Designing a minibinder against a pyridoxamine 5'-phosphate oxidase-related FMN-binding protein

A binder at this site had to cover greasy leucine, isoleucine and phenylalanine side chains while accommodating the charged groups and exposed backbone between them. Burying nonpolar surface is generally favorable, but a polar group stripped of water needs a new partner. The target was a pyridoxamine 5'-phosphate oxidase-related FMN-binding protein from Methylomonas. All structures and binding effects described here were computed, and none was measured.

Target sequence: MDDSELHNLQNACDELIRRQNSLLIASRSVDGAVAISYAPYFRDETGFYIFISELARHTQNLLAQPQASILFIEPEATASNPFARQRLTFDCVVREISKSHEDYAQKLDAMALKFGEIVDVLRTLPDFHLLVLQPQTGQFVAGFGKAFSVDSLGRLQ

Starting binder, 64 residues: EPLTKEQKARLKELMKNPIFRKFLKAMRPVKSSMPGVNTSLEDPRFGKTMLKNFDAYMEWKNSQ

The two are predicted to dock like this:
Amino acid sequence: MDDSELHNLQNACDELIRRQNSLLIASRSVDGAVAISYAPYFRDETGFYIFISELARHTQNLLAQPQASILFIEPEATASNPFARQRLTFDCVVREISKSHEDYAQKLDAMALKFGEIVDVLRTLPDFHLLVLQPQTGQFVAGFGKAFSVDSLGRLQ
Amino acid sequence: EPLTKEQKARLKELMKNPIFRKFLKAMRPVKSSMPGVNTSLEDPRFGKTMLKNFDAYMEWKNSQ
């Protein structure tokens, strides 16, 4: 693969993340039950930040079992071939950012810039937890026969 | 862990409060986007959470 092809593939991978304001989450309860969900996110070099309520099963799962798989996938509406949708997965470890941590306010400020005033309301509520999903390994699939490993920063390997 | 008579009565009174209705209107879409969340005020988990959420929201709003 030449540098031009790699550049184009890296751009496609980056664009798949950038175009989506939410991510899909696979989580697991302490008794092994699986759950699928989604959340709006903010991203930086550390990972993907989500701000989710204790009411939700995925919050209970991720606090007790801090592993997740996340998915970004090409929308069906724009996919030319449903068997070959562009997609990106990461296997993540999960960490809660406590309200006392200096990053808490900083990351929620960034989320509020992205999503607006709703974040300012949600951050007043006692049932919300700020979690960071820290990628360990990932895979980008560009189409049939084109699968690439990605590192924790989403760089094609 | 059903809602108590006091909690039900309080929620019924809050539905007459325009500030609470606006708050609830904003919160339902956010909470319903999460898996397994029932957003009926009669649901004990949701009902109890809305009481706590509104108290915290009003405390914050009044401190601004």

The binder met the target with its second and third helices and the loop between them. Each mutant was compared with the reference, meaning the best design up to that point, initially the starting binder.

Phe23Ala had a strongly negative predicted effect. In the binder's second helix, Phe23 had rested against target Leu125, and with alanine there the complex could not be modelled with confidence. Removing the ring probably left a gap in the nonpolar packing.

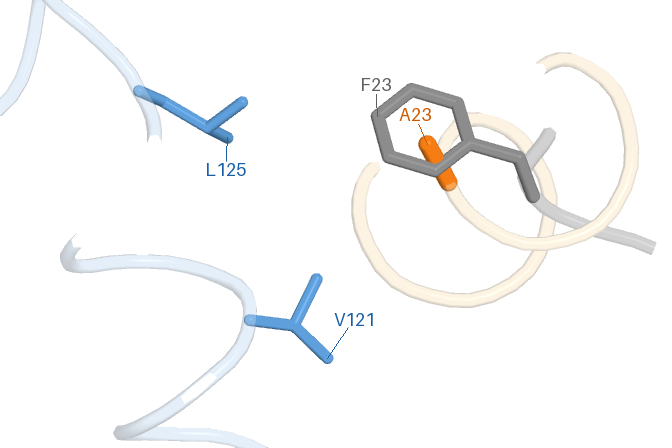
Phe23Ala near target Val121 and Leu125, with the old side chain gray, the new one orange and target residues blue. The close-ups each come from a single predicted structure, whose polar contacts are dashed; the text counts only contacts that most of the models share.

For Val30Ile, the predicted effect was positive. Isoleucine kept valine's contacts from the second helix to target Ile118 and Leu122, although binder Lys31 lost touch with target Leu55. The extra carbon plausibly filled this hydrophobic patch more completely. This mutant became the reference.

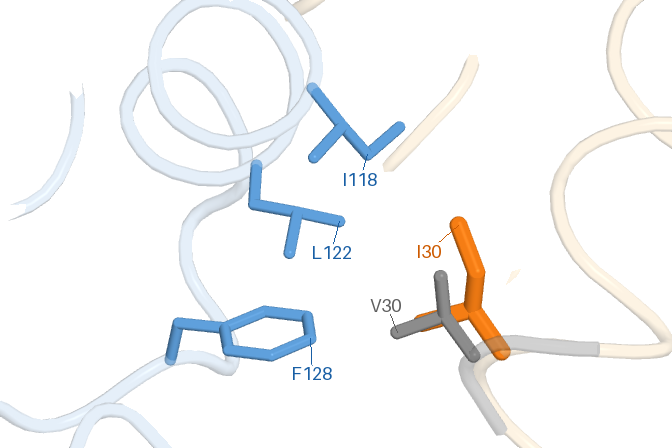
Val30Ile with target Ile118, Leu122 and Phe128.

Gly36Val, in the binder's loop, was negative in its predicted effect. Glycine had only grazed target Leu55 and Arg57, whereas valine lay against Arg57, and binder Lys31 regained its contact with Leu55. Added contact does not explain a setback, but the loop may have needed a backbone shape that glycine adopts more easily.

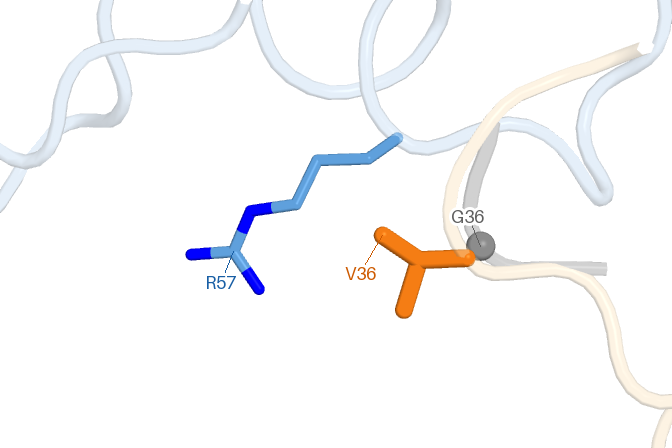
Gly36Val beside target Arg57.

Thr49Phe produced a large negative predicted effect. From the third helix, Thr49 had fitted against target Leu55 and Asp127, while the mutant had no reliable binding arrangement. An aromatic ring may have been too bulky and too nonpolar for a place beside a carboxylate.

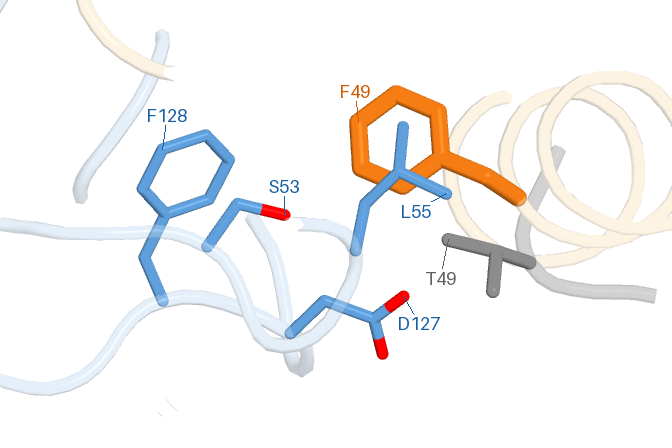
Thr49Phe with target Ser53, Leu55, Asp127 and Phe128.

With Thr49Ile, the predicted effect was also strongly negative, and the binder's placement was again uncertain. Isoleucine branches like threonine but is larger and has no hydroxyl. Both results suggested that the space by target Leu55 and Asp127 suited a small, partly polar residue, though they could not separate size from polarity.

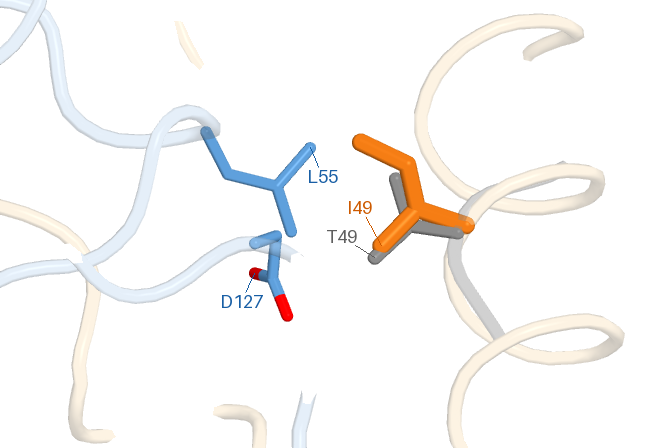
Thr49Ile near target Leu55 and Asp127.

The predicted effect of Phe23Tyr was heavily negative. Phenylalanine's contact with target Leu125 gave way to a complex too uncertain to interpret. Tyrosine adds only a hydroxyl, which might have been crowded or buried without a partner. Taken with alanine, this pointed to a closely fitted, nonpolar position.

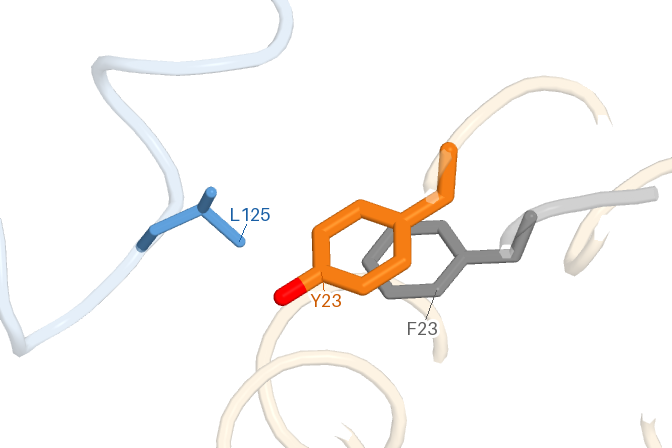
Phe23Tyr beside target Leu125.

Arg45Ala was essentially neutral in its predicted effect, so arginine stayed. On the third helix, it had hydrogen-bonded to the backbone of target Glu54 and Leu55 and lain against Leu55, which alanine merely brushed. Those bonds may have done little more than repay the cost of desolvating and ordering a long side chain.

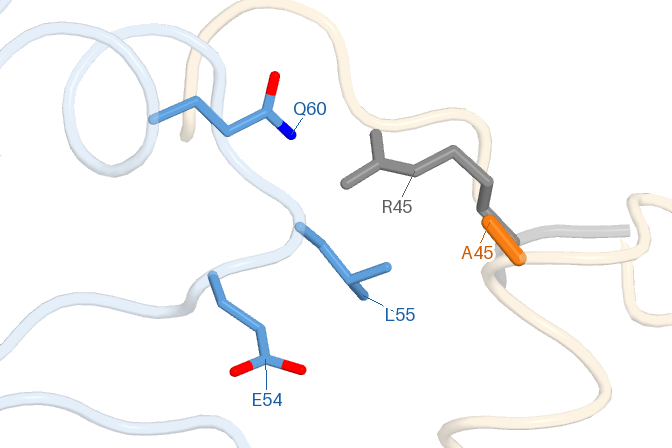
Arg45Ala with target Glu54, Leu55 and Gln60.

Met34Gly had a large positive predicted effect. Methionine had reached from the binder's loop to target Ile52, Ser53, Ala56 and Phe128, while glycine came only lightly against Ala56 and His58. Next door, binder Ser33 gained a contact with target Tyr38. Methionine may have been wedged in at a cost, so that removing it let the loop settle. Gly34 joined Ile30 in the new reference.

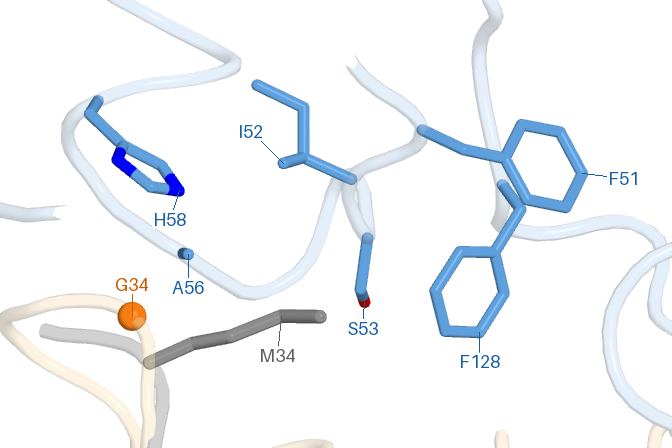
Met34Gly with target Phe51, Ile52, Ser53, Ala56, His58 and Phe128.

Ser33Thr, at the end of the second helix, gave a strongly negative predicted effect. Threonine still touched target Tyr38, and binder Phe46 picked up target Leu55, but binder Pro35 came away from target Ser37 and His58. Branching close to the backbone may have displaced the adjoining loop.

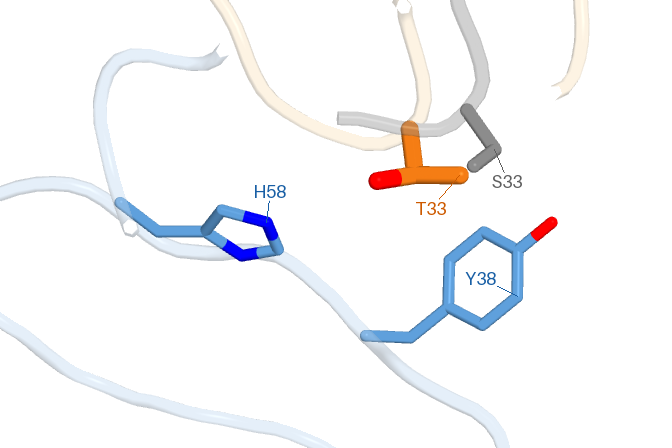
Ser33Thr near target Tyr38 and His58.

For Arg45Val, the predicted effect was negative and large. Valine gave up arginine's hydrogen bonds to the target backbone and scarcely reached Leu55. Alanine had done the same without penalty, albeit in an earlier reference, so the contacts alone did not explain this. Valine's poor fit to helical geometry may have contributed.

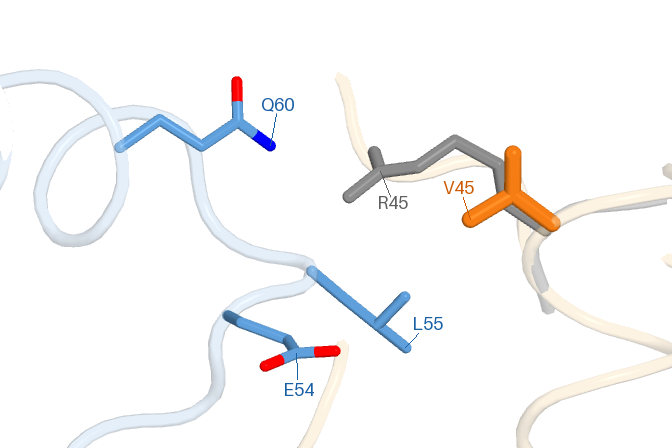
Arg45Val with target Glu54, Leu55 and Gln60.

A large negative predicted effect followed Lys31Pro. Lysine had formed a salt bridge with target Asp127 and leaned on Phe128, whereas proline made no consistent contact. Binder Ile30 and Phe46 gained contacts with target Phe128 and Leu55, respectively, but binder Pro35 lost target Ser37, His58 and its backbone hydrogen bond to Arg57. Proline lacks an amide hydrogen and probably distorted the second helix, shifting the loop beyond it.

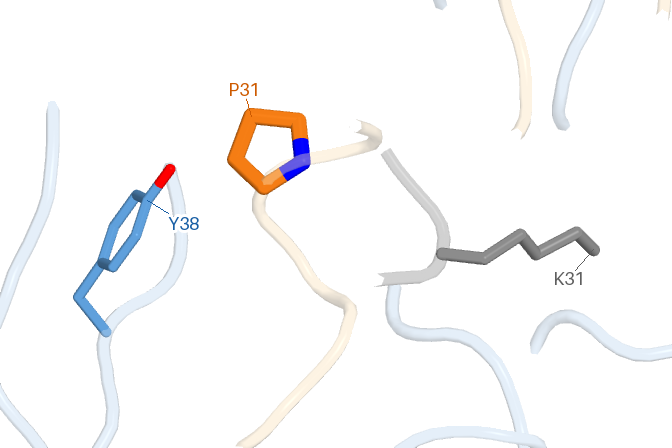
Lys31Pro near target Tyr38, with the old binder laid onto the new pose.

Asn53Val was strongly negative in predicted effect. On the third helix, asparagine had both touched target Leu125 and hydrogen-bonded to Asp127, and the mutant yielded no dependable model of the complex. Valine's side chain cannot donate a hydrogen bond, so it may have left the carboxylate short of a partner.

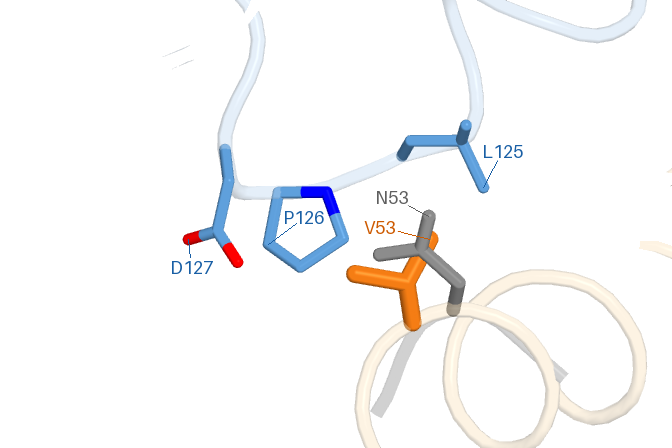
Asn53Val with target Leu125, Pro126 and Asp127.

Arg45Met had a negative predicted effect. Methionine preserved the packing against target Leu55 but not the hydrogen bonds to the Glu54 and Leu55 backbone. One reading of all the variants here is that a larger side chain beside these polar groups needed to bond with them, whereas alanine left room for water.

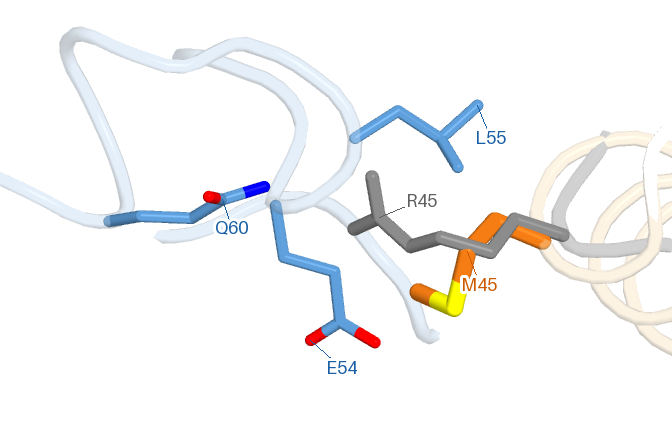
Arg45Met with target Glu54, Leu55 and Gln60.

The predicted effect of Ser33Pro was negative. Proline kept serine's contact with target Tyr38 and added Ala56 and His58, while binder Ile30 reached target Phe128 and binder Phe46 reached target Leu55. However, binder Pro35 lost its packing with target Ser37 and His58 and its backbone bond to Arg57. As with threonine, a constrained residue here seemed to unseat the loop.

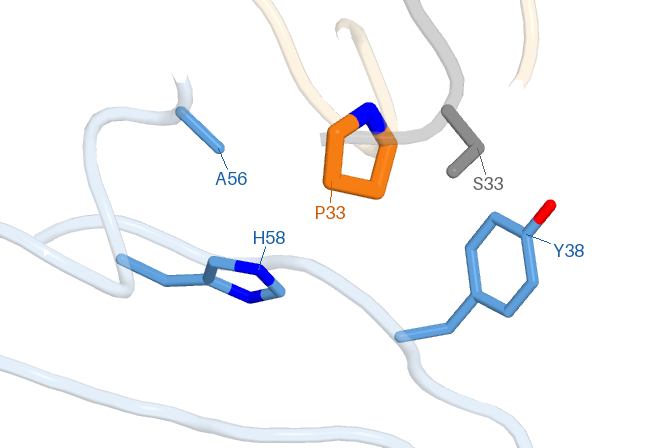
Ser33Pro with target Tyr38, Ala56 and His58.

Lys31Glu gave a positive predicted effect. Glutamate retained the contact with target Phe128 and formed a hydrogen bond to target Ser53, while binder Met27 gained a contact with target Leu125. The salt bridge to target Asp127 was replaced by a close approach of like charges. The new bond and packing apparently outweighed this, perhaps because water screened the charges. Glu31 was carried into the reference.

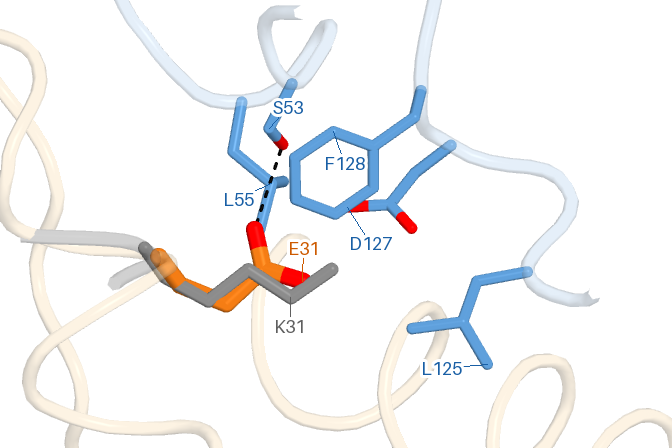
Lys31Glu with target Ser53, Leu55, Leu125, Asp127 and Phe128.

Ser33Met made no appreciable predicted difference, and serine was retained. Methionine extended the contact from target Tyr38 to Ala39 and Pro40, and binder Met27 and Ile30 both reached target Phe128. Unlike threonine and proline, this flexible side chain left the contacts of binder Pro35 intact, which may be why it was tolerated. Its extra reach brought no evident benefit.

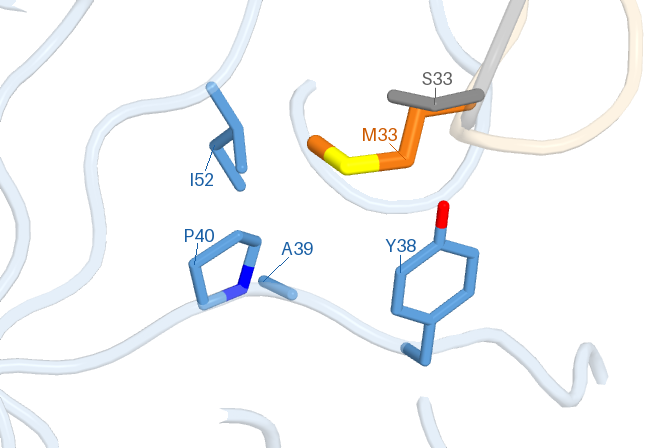
Ser33Met with target Tyr38, Ala39, Pro40 and Ile52.

The best design overall was Val30Ile/Lys31Glu/Met34Gly. Its interface was modelled with confidence, and the predicted effect relative to the starting binder was strongly positive.

Final binder: EPLTKEQKARLKELMKNPIFRKFLKAMRPIESSGPGVNTSLEDPRFGKTMLKNFDAYMEWKNSQ

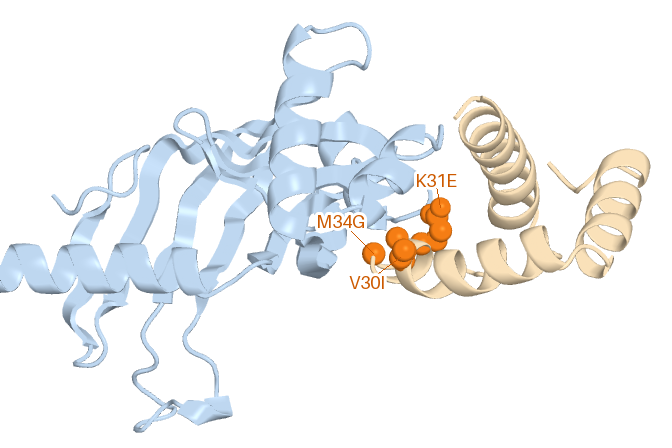
The whole final complex, with the target pale blue, the binder pale orange and side chains that differ from the start as orange spheres.

For this target, the predictions favored close nonpolar packing from the binder's second helix: Phe23 on target Leu125, rather than alanine or tyrosine, and Ile30 on target Ile118 and Leu122. Binder Met27, Val37, Tyr57 and Trp60 also contacted the target but were never varied. Around target Asp127, the predictions favored a small, polar Thr49 and a hydrogen-bonding Asn53 over hydrophobic replacements. At binder position 31, glutamate bonding to target Ser53 was preferred to lysine, and proline was to be avoided.

In and beside the binder's loop, the predictions favored glycine at 34 and 36, and serine or methionine at 33, with Pro35 seated against target Ser37, Arg57 and His58. Position 45 accepted arginine or alanine, while valine and methionine were disfavored. Above all, they argued against exchanging polar side chains for greasy ones near target Asp127, and against substitutions that pulled the loop away, even when these added contacts elsewhere.